The target is an N-acetyltransferase from Paenibacillaceae. Its binding site spans helices, strands and loops, and mixes aromatic side chains with charged ones.

Target sequence: MNVRFAVVEDMKQLESFFSKHITRENKAVYNEEFFCPLGLRAAVKRRSVVVMNREDIIIAAARIYLKKNGTISLYQFAVEEQYRHKNLMKYLLSQIGYPIFSACPSNLAFNNYYMDSKWSFVETKEGMNIWKLEPDLLSESTFPN

Starting 63-residue minibinder: SEFAARLEALGFSVDSPRVAYAVRMIDEMAEEEEADPDLTPEQKRQIRERFLANLKAAAELAQ

Predicted starting complex, target first:
Amino acid sequence: MNVRFAVVEDMKQLESFFSKHITRENKAVYNEEFFCPLGLRAAVKRRSVVVMNREDIIIAAARIYLKKNGTISLYQFAVEEQYRHKNLMKYLLSQIGYPIFSACPSNLAFNNYYMDSKWSFVETKEGMNIWKLEPDLLSESTFPN
Amino acid sequence: SEFAARLEALGFSVDSPRVAYAVRMIDEMAEEEEADPDLTPEQKRQIRERFLANLKAAAELAQ
């Protein structure tokens, strides 16, 4: 499995991948309101989309935003169904080298994912639980700033 | 927030936690897109219109 920045050549597969997994029927990762193909393409060109591939097939992807304060907002993420519950997203995100924040509605069972994956609970704000993933401080980032 | 004001102008409440969160994240994404030197003004406009359409759909579900 290979973790890398997405490139423009990935766009057809990436749009299909996100559209498949980010839907109203998938409550755990429902954020269709953030999905914009033109915006996703721009994010890919900015090196703000990370993918994990197996044999040229995207099996996990994340759209992120590196803030000026040195932290990352996680905007969107998805893992192919057969690869879920294997901590692949945590592995992917840990390679980026910055603290990462994610939010989940406080009433969703998906909060168990963050607890079981050892994300740190930060606070509940406006009905959302805010979770933080610290980078591996003993490893160099494989992604440039 | 531009998007909160636009939703309220269309008659939607922004008080739902889900809608409030979506607005906050989209405001941040729109600032990122606005600062992007590779996007034309028309592309930035198209992105913002897509965000509004998506927020309207989310606000409808919250009602």
């Amino acid at each position: 499995m290979n973790v890398r920045f997405a490139v423009v050549e990935d766009m057809k597969q990436l749009e299909s991948f996100f559209s498949k997994h980010i839907t109203r029927e998938n409550k755990a990762v429902y954020n269709e309101e953030f999905f914009c193909p033109l915006g996703l393409r721009a994010a890919v060109k900015r090196r703000s989309v990370v993918v994990m591939n197996r044999e040229d097939i995207i099996i996990a992807a994340a759209r992120i935003y590196l803030k000026k304060n040195g932290t990352i907002s996680l905007y969107q993420f998805a893992v192919e169904e057969q690869y879920r519950h294997k901590n692949l997203m945590k592995y992917l995100l840990s390679q980026i080298g910055y603290p990462i924040f994610s939010a989940c509605p406080s009433n969703l069972a998906f909060n168990n994912y963050y607890m079981d994956s050892k994300w740190s609970f930060v606070e509940t704000k406006e009905g959302m639980n805010i979770w933080k993933l610290e980078p591996d401080l003993l490893s160099e980032s494989t992604f440039p700033n | 927030s531009e998007f909160a004001a636009r939703l309220e102008a269309l008659g939607f409440s922004v008080d739902s936690p889900r809608v409030a969160y979506a607005v906050r994240m989209i405001d941040e994404m729109a600032e990122e897109e606005e600062a992007d030197p590779d996007l034309t003004p028309e592309q930035k406009r198209q992105i913002r219109e897509r965000f509004l359409a998506n927020l309207k759909a989310a606000a409808e579900l919250a009602q």

The binder meets the site mainly through helices 2 and 3. Mutations are always in the binder, and each variant is compared with its parent, the best design so far. All structures and binding effects are computed rather than measured, and may be mistaken.

What does Met29→Phe do where helix 2 rests on the target's Phe34 and Tyr75?

Result: Predicted affinity falls, and the model cannot place the binder reliably. A rigid ring may not fit where flexible methionine does.

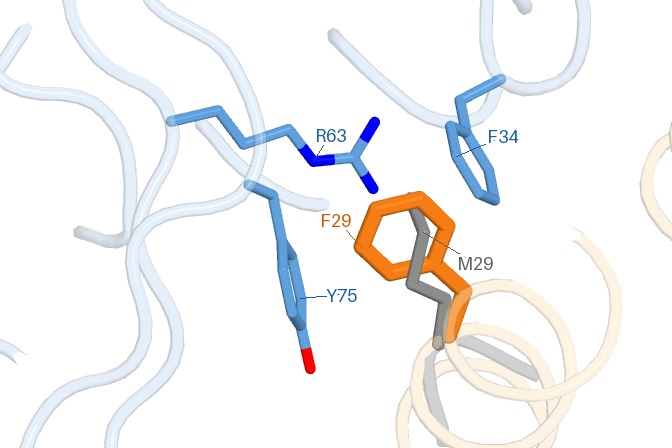
Met29→Phe beside target Phe34, Arg63 and Tyr75, with the old side chain gray, the new one orange and target residues blue. Here and below, any dashes link polar atoms that lie close in one sampled model; the text goes by what most predictions agree on, which may be fewer bonds.

Binder Glu28 pairs with target Lys67 and hydrogen-bonds to Ser73 and Tyr75. What follows from Glu28→Gln?

Result: Predicted affinity is about the same, so the parent stays. Glutamine keeps only the packing against Tyr75, suggesting that those polar bonds add little.

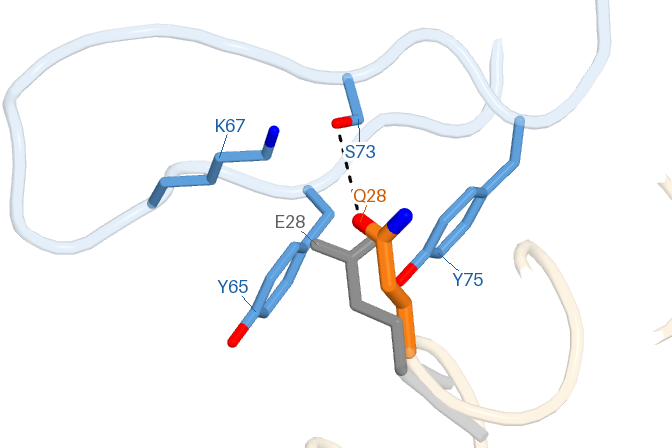
Glu28→Gln near target Lys67, Ser73 and Tyr75.

How does Ile26→Val/Glu33→Asp/Phe51→Tyr fare? The original residues meet target Glu33 and Phe34, Arg46 and Arg63, and Cys36, respectively.

Result: Expected affinity holds roughly level, and the parent is kept. Valine only grazes Phe34, aspartate retains both salt bridges, and tyrosine still touches Cys36. The individual effects may be small or may cancel.

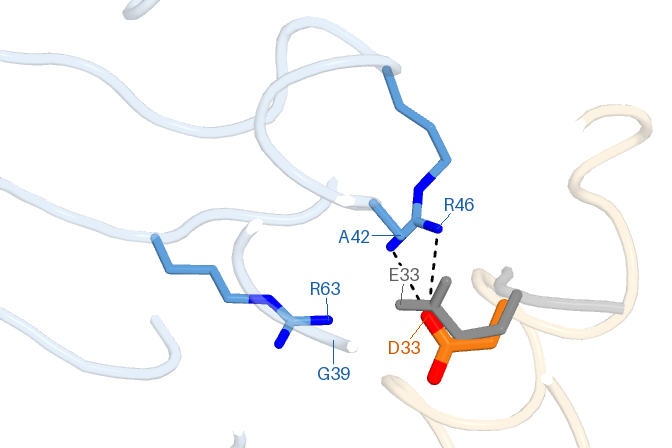
Glu33→Asp with target Arg46 and Arg63.

In helix 3, binder Ile47 lies against target Cys36, Leu38 and Gly39. What about Ile47→Leu?

Result: This variant is less likely to bind, by the model, and has no dependable pose. The two side chains are equal in size, so the branching probably matters.

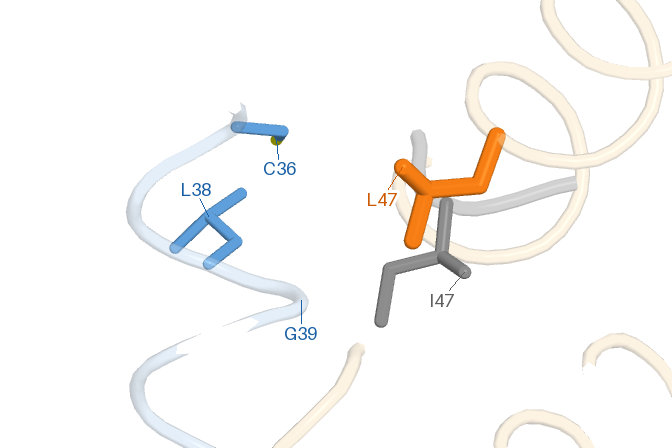
Ile47→Leu beside target Cys36, Leu38 and Gly39.

What happens when Ile26→Glu changes a helix 2 residue touching the target's Glu33 and Phe34?

Result: The mutation is expected to reduce affinity, and no clear binding arrangement emerges. A carboxylate probably sits poorly between an aromatic ring and another acid.

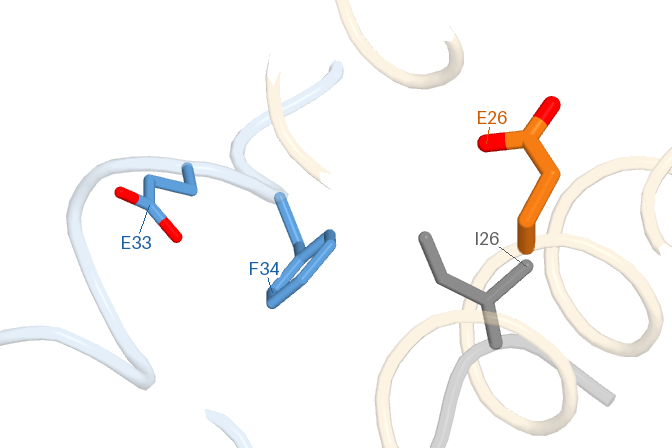
Ile26→Glu with target Glu33 and Phe34.

Binder Arg18 touches target Tyr30 and forms a salt bridge with target Glu33. How does Arg18→Trp compare?

Result: Predicted affinity falls, with the binder's placement left uncertain. Losing the charge pair is a plausible cause, as is the ring's bulk.

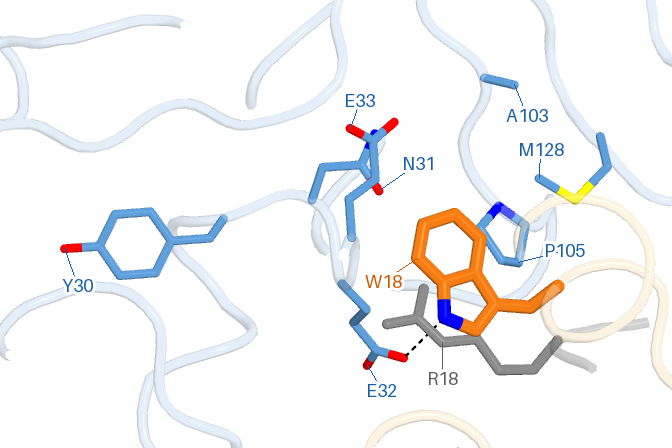
Arg18→Trp near target Tyr30, Glu33 and Pro105.

Binder Glu32, in helix 2, forms salt bridges with target Arg46 and Arg63 and leans on Tyr65. What does Glu32→Gln bring?

Result: Predicted affinity rises sharply, and this variant becomes the parent. Glutamine stays against Tyr65 and hydrogen-bonds to target Tyr75, while both salt bridges go, as does binder Glu28's with Lys67. A neutral amide may be easier to bury here, and it can donate hydrogen bonds as well as accept them.

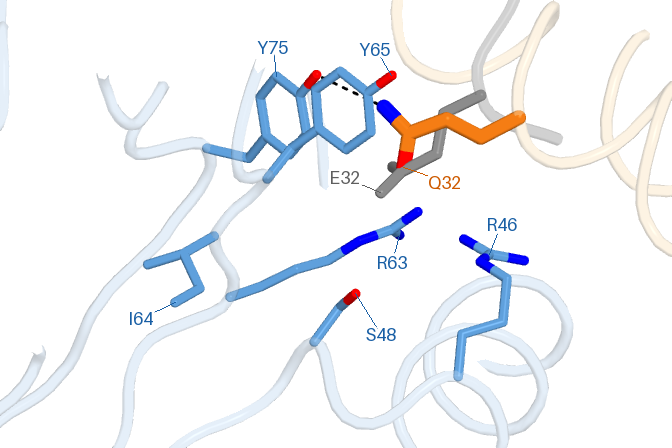
Glu32→Gln among target Arg46, Arg63, Tyr65 and Tyr75.

Binder Glu28 now touches target Tyr65 and hydrogen-bonds to Ser73 and Tyr75. What if Glu28→Asp shortens it?

Result: The variant is far less likely to bind, by the model. Only packing against Tyr75 remains. Since glutamine shed the same hydrogen bonds harmlessly, a poorly placed charge may be to blame.

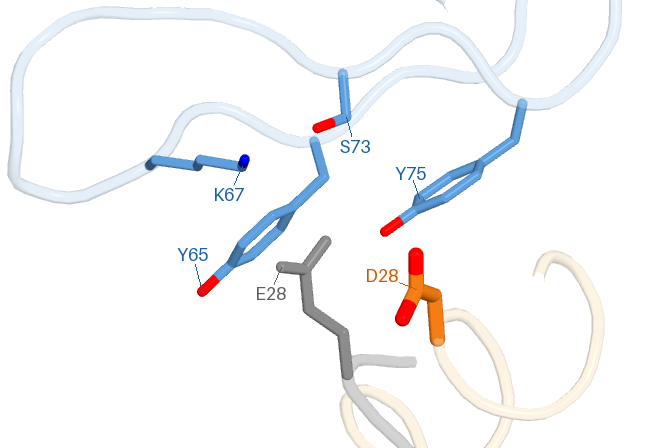
Glu28→Asp near target Tyr65, Ser73 and Tyr75.

From helix 3, binder Asn54 hydrogen-bonds to the backbone of target Glu33 and Phe35. What is the effect of Asn54→His?

Result: Predicted affinity falls steeply, and the model settles on no trustworthy complex. Backbone partners demand precise geometry, which the larger ring probably cannot match.

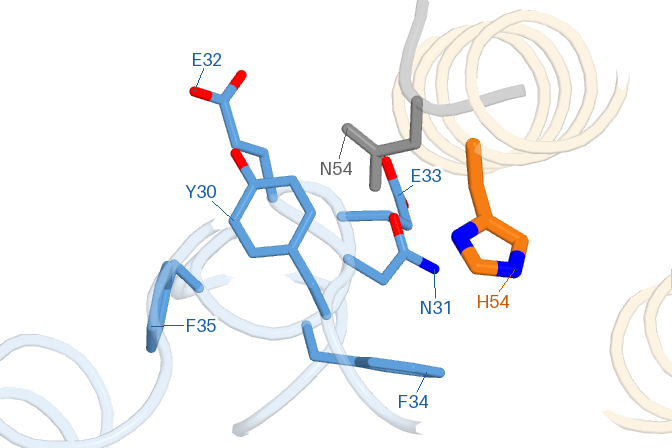
Asn54→His beside target Glu33, Phe34 and Phe35.

What comes of Arg24→Phe, at a helix 2 position that forms a salt bridge with target Glu126?

Result: It is expected to reduce affinity. Phenylalanine finds no lasting partner, and although binder Tyr21 gains contacts, binder Pro17 leaves target Glu126 and Gly127. In this parent, the ring seems to offer nothing in exchange for the salt bridge.

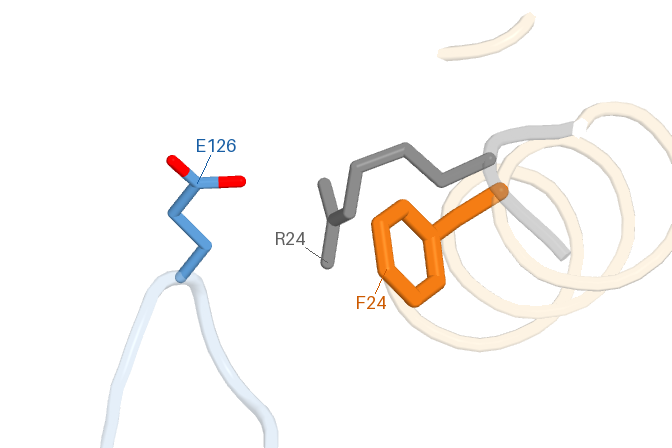
Arg24→Phe with target Glu126.

Binder Phe51, in helix 3, rests on target Cys36. How does Phe51→Trp fare?

Result: The mutation is expected to enhance affinity and is carried forward. Tryptophan reaches target Phe34 as well as Cys36, and binder Arg50 gains a hydrogen bond to the target's Phe35 backbone. The broader packing apparently outweighs losses elsewhere, including binder Glu33's salt bridge with Arg46.

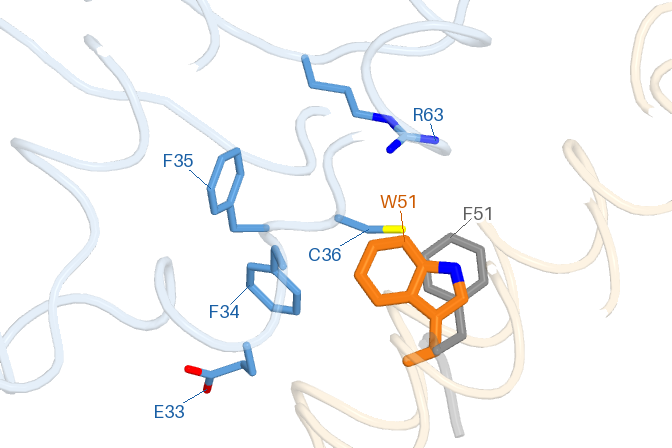
Phe51→Trp beside target Phe34, Phe35 and Cys36.

Binder Met25, in helix 2, lies against target Phe34 and Tyr75. What does Met25→Trp do?

Result: Predicted affinity falls a long way. Tryptophan touches target Tyr75 and Ala103 and hydrogen-bonds to the Leu74 backbone, but leaves Phe34. The new contacts probably cannot replace methionine's fit against both rings.

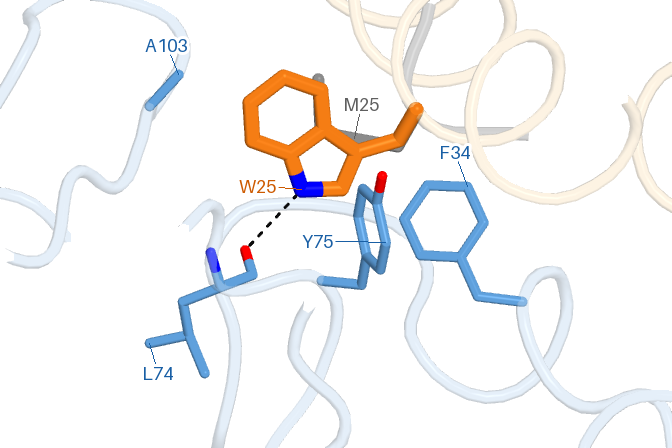
Met25→Trp among target Phe34, Leu74, Tyr75 and Ala103.

What about Ala22→Met/Asn54→Leu/Ala58→Lys? The alanines touch target Phe34 and Glu33, respectively, and the asparagine bonds to the target's backbone.

Result: By the model, this variant is much less likely to bind. Lysine pairs with target Glu33 and leucine meets Phe34, while methionine has no stable contact. The binder shifts, its Met25 and Ile26 leave Phe34, and its Arg18 loses a salt bridge. The missing backbone bonds may contribute, but no mutation can be singled out.

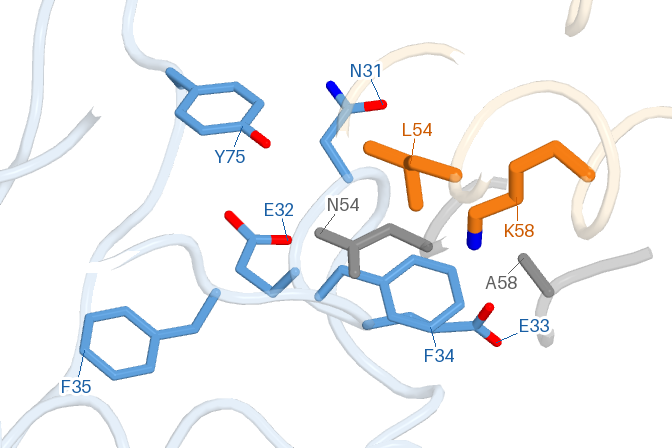
Asn54→Leu/Ala58→Lys near target Glu33, Phe34 and Phe35.

Binder Met29 touches target Phe34, Arg63 and Tyr75, binder Asp38 sits in a loop without a regular partner, and binder Ala58 meets target Glu33. What follows from Met29→Gly/Asp38→Gly/Ala58→Gly?

Result: The combination is expected to reduce affinity greatly, and it yields no reliable pose. Glycine removes packing and can loosen helices, though each mutation's share is unknown.

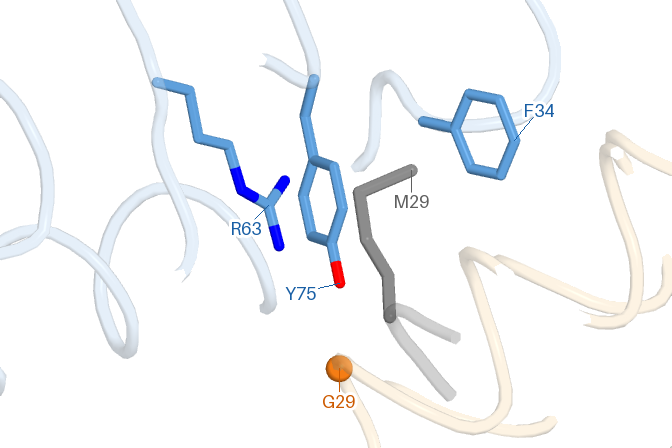
Met29→Gly with target Phe34, Arg63 and Tyr75.

How does Gln32→Phe compare, given that the glutamine touches target Tyr65 and hydrogen-bonds to Tyr75?

Result: Predicted affinity falls sharply. The ring lies against target Arg46 and Tyr65 but offers no hydrogen bond. Taken with the glutamate comparison, this suggests the position prefers a polar, uncharged side chain.

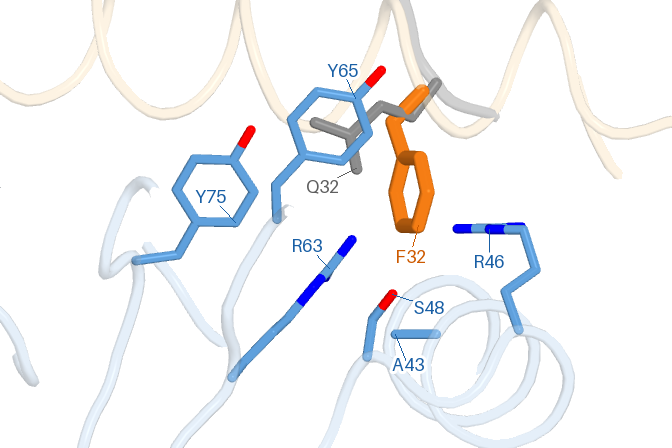
Gln32→Phe among target Arg46, Tyr65 and Tyr75.

What does Arg24→Phe/Glu28→Gly/Arg50→Thr do? In the parent, Arg24 pairs with target Glu126, Glu28 bonds to target Tyr75, and Arg50 bonds to the target's Phe35 backbone while touching Cys36 and Pro37.

Result: The variant is more likely to bind, by the model, and replaces the parent. Phenylalanine now sits against target Ala103 and Met128, glycine hardly reaches Tyr75, and threonine keeps Cys36. Binder Gln32 switches its hydrogen bond from target Tyr75 to Arg46. Arg24→Phe alone was unfavorable in an earlier parent, so its effect may depend on its neighbors, perhaps on room left by glycine one turn away. No single mutation can be credited.

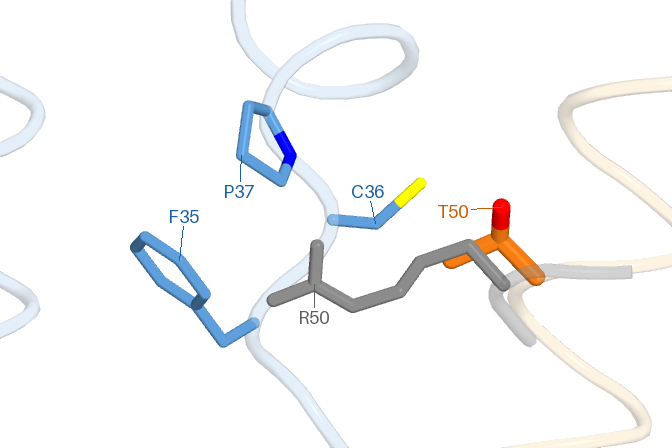
Arg50→Thr beside target Phe35, Cys36 and Pro37.

This variant is the best overall, carrying Arg24→Phe/Glu28→Gly/Glu32→Gln/Arg50→Thr/Phe51→Trp. Its predicted affinity is far above the starting design's, and its interface is modelled with confidence.

Final sequence: SEFAARLEALGFSVDSPRVAYAVFMIDGMAEQEEADPDLTPEQKRQIRETWLANLKAAAELAQ

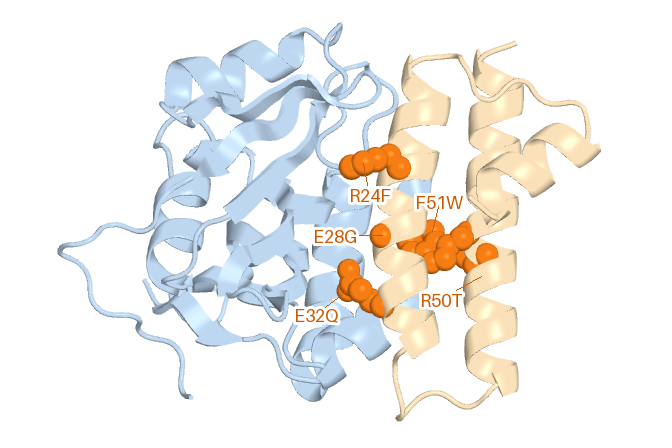
The whole final complex, with the target pale blue, the binder pale orange and side chains that differ from the start as orange spheres.

The predictions favor a binder that covers the target's Phe34, Cys36 and Tyr75 with well-fitted nonpolar side chains: methionine at binder positions 25 and 29, isoleucine at 26 and 47, and tryptophan at 51. Around that core they favor neutral Gln32 beside target Tyr65, Asn54 for bonding to the target's backbone, and Arg18 opposite target Glu33. Binder Phe24, Gly28 and Thr50 are supported only as a set.

They argue against aromatic replacements at binder positions 18, 25, 29 and 32, glutamate at 26 or 32, aspartate at 28, leucine at 47 and histidine at 54. On this surface, shape and well-placed hydrogen bonds appear to matter more than the number of salt bridges.